# Changing a minibinder against the helicase DnaB

The target is the replicative DNA helicase DnaB from the Terrabacteria group, an enzyme that unwinds DNA during replication. The sequence used here may cover only part of the protein.

Target sequence: MATTLTLAAGRVPPHDLDAEMSILGSILLDPLSIAKVLQFLHPEDFYRENNGQIFRAALDLFAAGEPIDNVTLASQLQTMGLLDRVGGRAQLASMQSAVPTAANIEYYGRIVKEKAYKRRLISAGGNIAGYGYDDSIEAEDAINQWRACTTCWVRRWSGSPCRWRPGREWLGSRRVSTTWIV

The site is mainly helical, with a hydrophobic stretch lying between charged patches. Facing it is a 67-residue minibinder that makes contact through its second and third helices.

Starting binder: GVDEETLRRLANAEDPEEAFEIAVRALERFMRSGGHSPAEEERYFNELLEEFVKAIEAIVERWRARQ

Predicted structure:
Amino acid sequence: MATTLTLAAGRVPPHDLDAEMSILGSILLDPLSIAKVLQFLHPEDFYRENNGQIFRAALDLFAAGEPIDNVTLASQLQTMGLLDRVGGRAQLASMQSAVPTAANIEYYGRIVKEKAYKRRLISAGGNIAGYGYDDSIEAEDAINQWRACTTCWVRRWSGSPCRWRPGREWLGSRRVSTTWIV
Amino acid sequence: GVDEETLRRLANAEDPEEAFEIAVRALERFMRSGGHSPAEEERYFNELLEEFVKAIEAIVERWRARQ
């Protein structure tokens, strides 16, 4: 089901992976920059789970008063059992190299937070629509219409026209929450 | 908090696309206005989310009533 939303509309939930990488790269470039985002940005706000876990590791080091650099962050990720999964020290170096300055970390943090808020709105709407139609014959049709409309919402906010069309494949899944966790 | 016009528009939304657009536009205006502490931002979003949820529930109830 993780691919249902993507297949039905060719869309994914709101996100910005370049902004996510820019935040993490900024922290590696200038570790004190994390202070500019730590009060509003949380690991769960990242769309890519690996990026969220890297941010969590950086927060842990910062809270402990430890230095944050490629070596210490890699060591923290290794302690968490996640270093290989995130791409190792090479990925961390790549993130740092992709960012020319840490000066804009707060701007990128706000972008990521806004995308996370939008994802939470979409998820909440779908969960409620699913609960409201339990055991109804009409509920199945309404849930599928809601999903099609939600998929258009993602496209609409990306600047693309949204159009539901008869004959687009009905995905057959009724588990609304898995549609948005991809 | 959420402005009165947004509340009124959400209460009158006829389908999920309309409710979502109203909520997202309100969120974008709030985020762009700036000058909000993180606590104010979370309170605003939680209120907006609650009102959006109410709008979706109302839409669902109207769809059920058509059966």

At the outset, the binder's Phe20, Phe45 and Phe52 gather around target Leu121. Its Leu27, Met31 and Glu41 meet target Tyr117, while Ile56, Val60 and Trp63 follow the target along Ile128, Gly132 and Tyr133.

All structures and effects on binding here are a prediction model's estimates, and none has been measured. Each mutant carries one change and is compared with the template, meaning the best design so far.

## 1. Val60 to Ile

Val60, on the binder's third helix, rests against target Gly132. With isoleucine here, the binder is predicted to bind less tightly.

Ile60 contacts target Ile128 and Ala139 instead, and the binder settles in a different position. Glycine lets a neighbouring helix come very close, so even one extra carbon may disturb the fit. The template keeps valine.

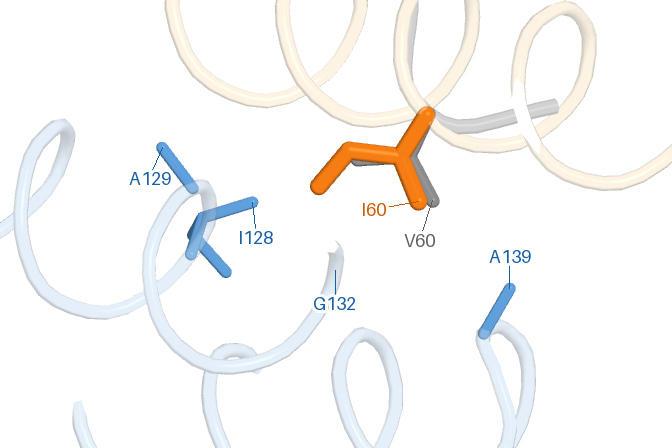
Val60 to Ile near target Ile128, Ala129, Gly132 and Ala139, with the old binder overlaid on the new pose, the old side chain gray, the new one orange and target residues blue. In every panel, a dashed line is a polar contact in that particular model; the description keeps to bonds found in a majority of the models.

## 2. Glu42 to Tyr

Binder Glu42, early in the third helix, only grazes target Tyr117. The computed verdict on tyrosine is that it strongly destabilizes binding.

The model cannot place this mutant reliably, so there are no new contacts to interpret. A bulky aromatic ring may be a poor substitute for a carboxylate beside this arginine- and lysine-rich part of the target. Glu42 stays.

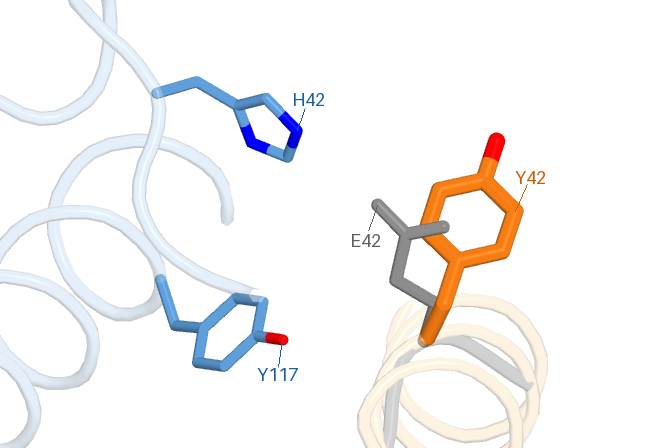
Glu42 to Tyr, overlaid on the template's pose, with target His42 and Tyr117.

## 3. Leu49 to Trp

Leu49, midway along the binder's third helix, lightly touches target Leu121 and Ala124. The predicted outcome of tryptophan for engagement of the target is a large loss.

Again, no trustworthy arrangement emerges. The indole is probably too large for the space between the helices, even though the leucine makes little contact. The change is dropped.

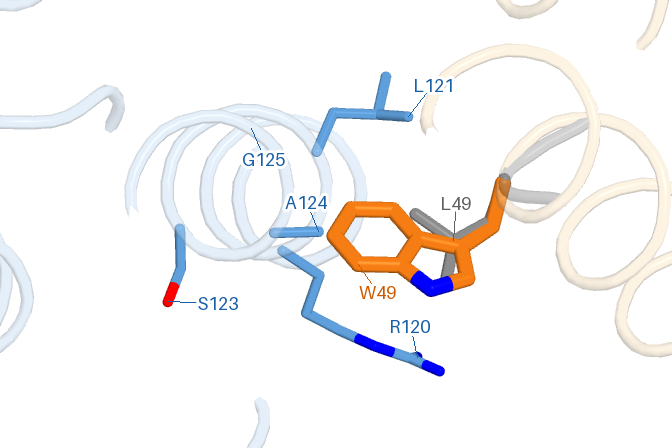
Leu49 to Trp, overlaid on the template's pose, with target Arg120, Leu121, Ser123, Ala124 and Gly125.

## 4. Phe20 to Tyr

Phe20, on the binder's second helix, lies against target Leu121 and Ile122. If we introduce tyrosine, we see tighter predicted binding.

Tyr20 keeps both hydrophobic partners, and farther away binder Arg64 picks up a contact with target Glu140. Retaining the ring presumably preserves the fit, but the hydroxyl has no evident partner, and the contacts do not really explain the gain. This mutant becomes the template.

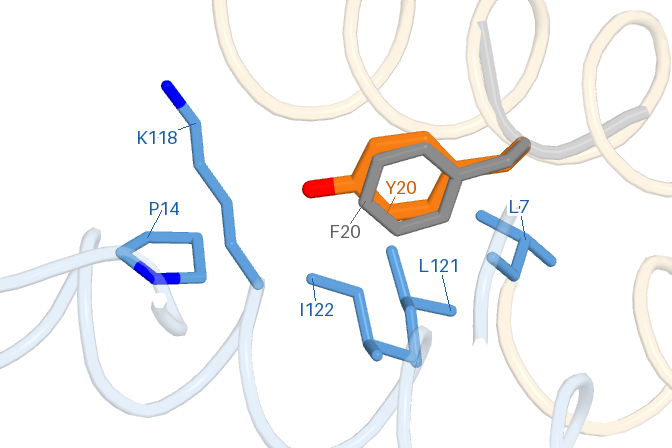
Phe20 to Tyr, with the old binder overlaid on the new pose, among target Leu7, Pro14, Lys118, Leu121 and Ile122.

## 5. Glu57 to Met

Binder Glu57, on the third helix, lies against target Arg147 and forms a salt bridge with it. With methionine in its place, the binder is predicted to hold the target more tightly.

Met57 reaches target Ile128, Gly132, Ala139 and Ile143, and the binder repositions. Its Pro16 now meets target Trp180, Leu49 meets Ala124, and Glu42 pairs with Arg120. In exchange, binder Val60 leaves Ile143, and Arg64 leaves Ala139 and Glu140.

A flexible, nonpolar side chain suits this hydrophobic patch, and covering it is probably worth more than the old salt bridge, though the rearrangement may contribute too. The template now carries Tyr20 and Met57.

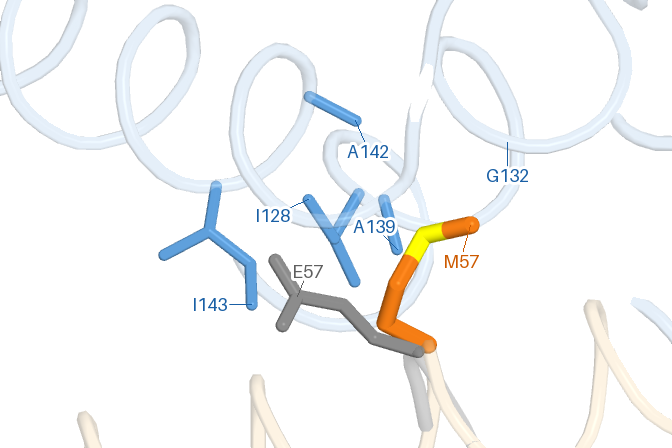
Glu57 to Met, with the old binder overlaid on the new pose, among target Ile128, Gly132, Ala139, Ala142 and Ile143.

## 6. Glu17 to Asp

Glu17, near the start of the binder's second helix, forms a salt bridge with target Arg11. Aspartate is judged neutral for predicted binding.

The shorter acid loses that bridge and only brushes target Thr6, Leu7 and Trp180, while binder Arg64 gains contact with Gly132. An ion pair with a target loop, competing with water, may simply be worth little. The template is unchanged.

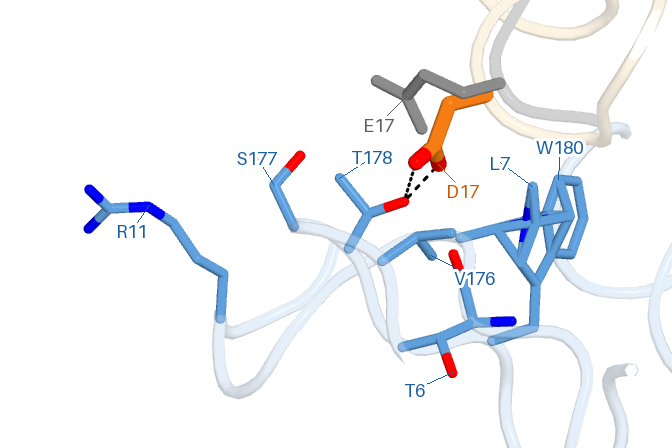
Glu17 to Asp near target Thr6, Leu7, Arg11 and Trp180.

## 7. Leu27 to Asn

Binder Leu27, on the second helix, sits against target Tyr117. Asparagine brings essentially no change in modelled engagement.

Asn27 hardly reaches the ring. Binder Glu28 loses its contact and salt bridge with target Lys118, and Met31 leaves Glu114. Meanwhile, binder Pro16 meets target Leu7 and Asn46 hydrogen-bonds to Arg120. These gains may offset the losses, or the leucine may contribute little to begin with. Leu27 is retained.

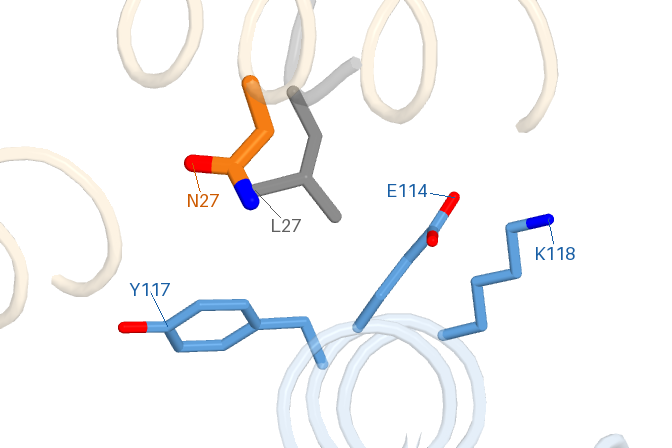
Leu27 to Asn beside target Glu114, Tyr117 and Lys118.

## 8. Asp15 to Ser

Asp15 lies in the loop before the binder's second helix and has no lasting contact with the target. If we put serine here, predicted binding holds steady.

Ser15 finds no partner either, which likely explains the tolerance. The bridge from binder Glu17 to target Arg11 disappears, again without apparent cost. The change is not carried forward.

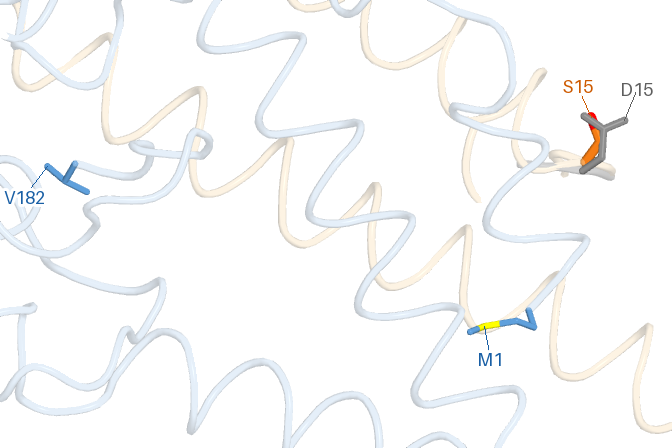
Asp15 to Ser, with target Met1 and Val182.

## 9. Glu14 to Asp

Neighbouring Glu14, in the same binder loop, also makes no persistent target contact. With aspartate, the binder appears in the model to bind about as tightly.

Asp14 keeps the charge and remains clear of the target, so little effect is unsurprising. Elsewhere, binder Glu42 loses its salt bridge to target Lys113, suggesting that this pair is dispensable. Glu14 stays.

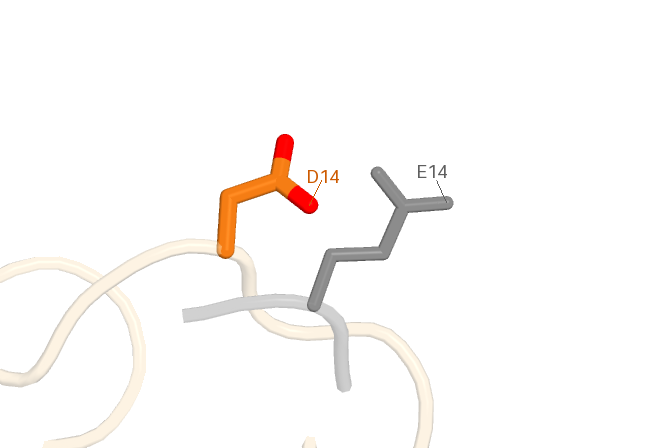
Glu14 to Asp, with no target residue close enough to be drawn.

## 10. Glu61 to Asp

Glu61, late in the binder's third helix, leans on target Ala139. The computed verdict on aspartate is destabilizing for binding.

Asp61 scarcely reaches the alanine. Binder Pro16 also loses target Trp180, and Leu49 loses Ala124, although binder Lys54 moves away from the like charge of Arg147. Since both acids carry the same charge, the likely cause is the shorter reach, perhaps compounded by aspartate's poorer fit in a helix. The template keeps glutamate.

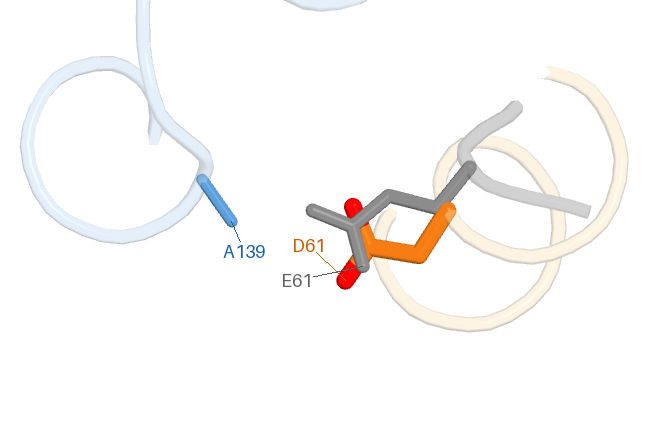
Glu61 to Asp beside target Ala139.

## 11. Leu49 to Val

In the current template, binder Leu49 contacts target Leu121, Ala124 and Trp146. The predicted outcome of valine for engagement is no real change.

Val49 retains only Trp146, and the bridge between binder Glu17 and target Arg11 drops out. Taken with the tryptophan mutant, made on an earlier template, this suggests that the position tolerates a smaller side chain far better than a much larger one. Leucine remains.

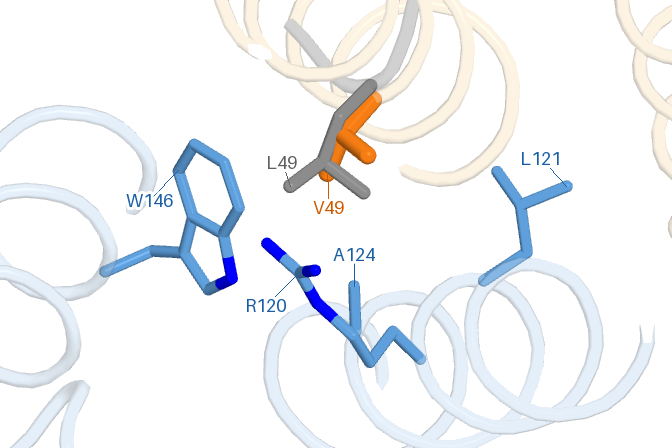
Leu49 to Val among target Arg120, Leu121, Ala124 and Trp146.

## 12. Asn46 to Glu

Binder Asn46, on the third helix, is in marginal contact with target Arg120. If we introduce glutamate, the model gives us much the same binding.

Despite the nearby arginine, Glu46 forms no stable contact. The salt bridges from binder Glu17 to target Arg11 and from Glu42 to Lys113 are also lost. Placing an opposite charge nearby does not guarantee a useful pair, and the template stands.

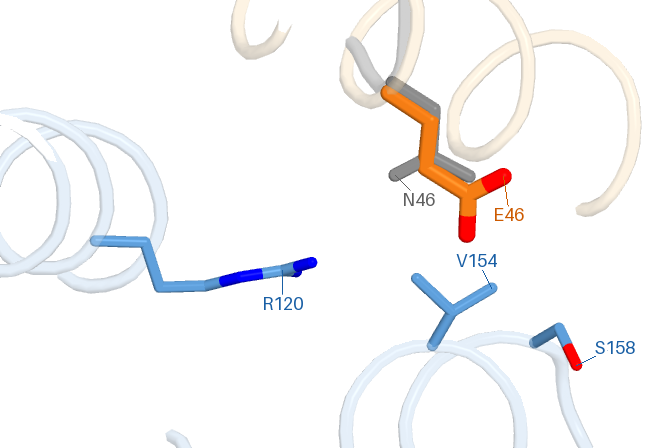
Asn46 to Glu, with target Arg120, Val154 and Ser158.

## 13. Glu42 to Trp

Binder Glu42 now forms salt bridges with target Lys113 and Arg120 and a hydrogen bond with Tyr117. With tryptophan here, the binder is expected to bind less tightly.

Trp42 lies against Tyr117 and Arg120, and binder Arg64 gains target Gly132, but the glutamate's polar interactions are gone. Both aromatics tried here fare poorly, suggesting that this basic patch prefers a slim acid. Lost bridges may not be the whole story, since tyrosine was tried before Glu42 made them. Glutamate is kept.

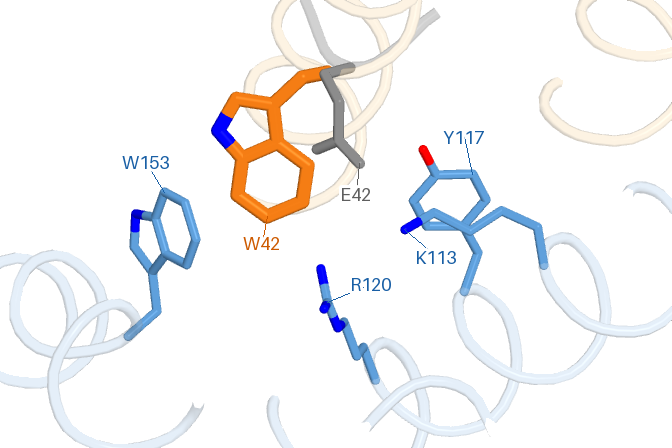
Glu42 to Trp among target Lys113, Tyr117, Arg120 and Trp153.

## 14. Leu27 to Tyr

Binder Leu27 still rests on target Tyr117. Tyrosine is judged strongly destabilizing for predicted binding.

Tyr27 touches target Glu114 and Tyr117, but binder Met31 loses both of those partners, and Glu28 no longer lies against Lys118. Because asparagine is tolerated, bulk seems a likelier problem than polarity: the ring may crowd its neighbours off the target. The change is discarded.

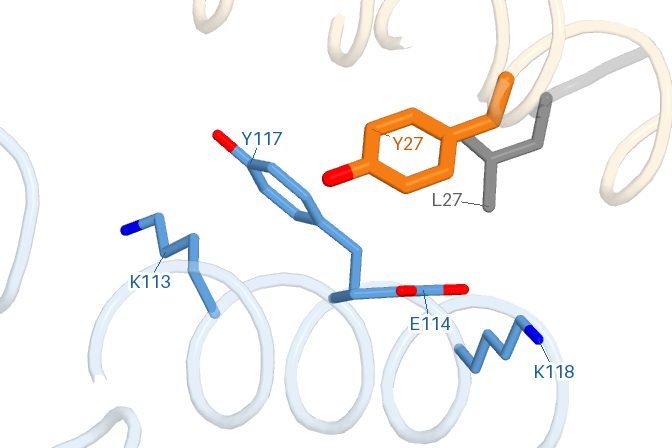
Leu27 to Tyr beside target Lys113, Glu114, Tyr117 and Lys118.

## 15. Gln67 to Asn

Gln67, the binder's C-terminal residue, has no regular partner on the target. Asparagine leaves computed engagement essentially unchanged.

Asn67 makes no lasting contact either, as one might expect for a conservative change at a free end. The template keeps glutamine.

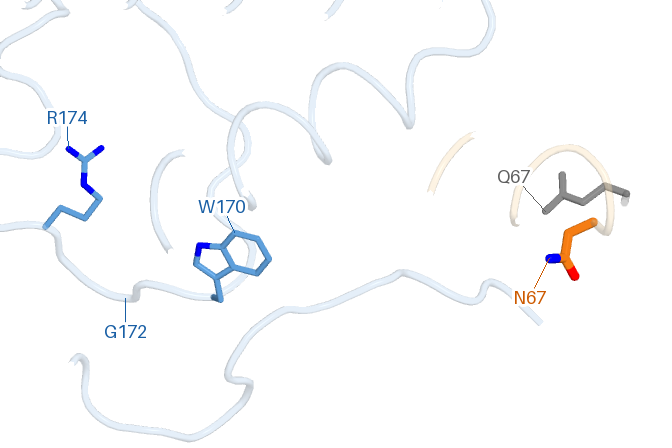
Gln67 to Asn, with target Trp170, Gly172 and Arg174.

## What this target wants from a binder

The best design is mutant 5, combining Phe20 to Tyr with Glu57 to Met. It is predicted to bind far better than the starting binder, with a confidently modelled interface.

Final binder: GVDEETLRRLANAEDPEEAYEIAVRALERFMRSGGHSPAEEERYFNELLEEFVKAIMAIVERWRARQ

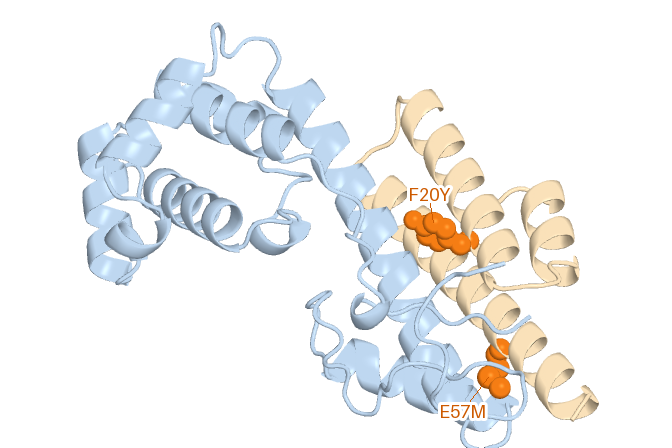
The final complex, with the target pale blue, the binder pale orange and the side chains that differ from the start shown as orange spheres.

The predictions favor a continuous hydrophobic face. At binder position 20 they prefer tyrosine to phenylalanine against target Leu121 and Ile122. At 57 they prefer nonpolar methionine to glutamate, covering target Ile128, Ala139 and Ile143. Binder Phe45, Phe52, Val53, Ile56 and Trp63 extend this face from target Tyr117 to Tyr133, though their importance is inferred from contacts alone.

Around that core, the predictions favor glutamate at binder position 42, facing target Lys113 and Arg120, and at 61, where it reaches Ala139. The salt bridges to target Arg11, Lys113 and Lys118 each disappear in some mutant without a net predicted cost, and conservative or small polar changes at binder positions 14, 15 and 67 make little difference.

The main thing to avoid is excess bulk. Binder position 60, against target Gly132, does better with valine than isoleucine. Positions 27 and 49 accept smaller side chains, but the large aromatics tried there and at 42 all weaken predicted binding.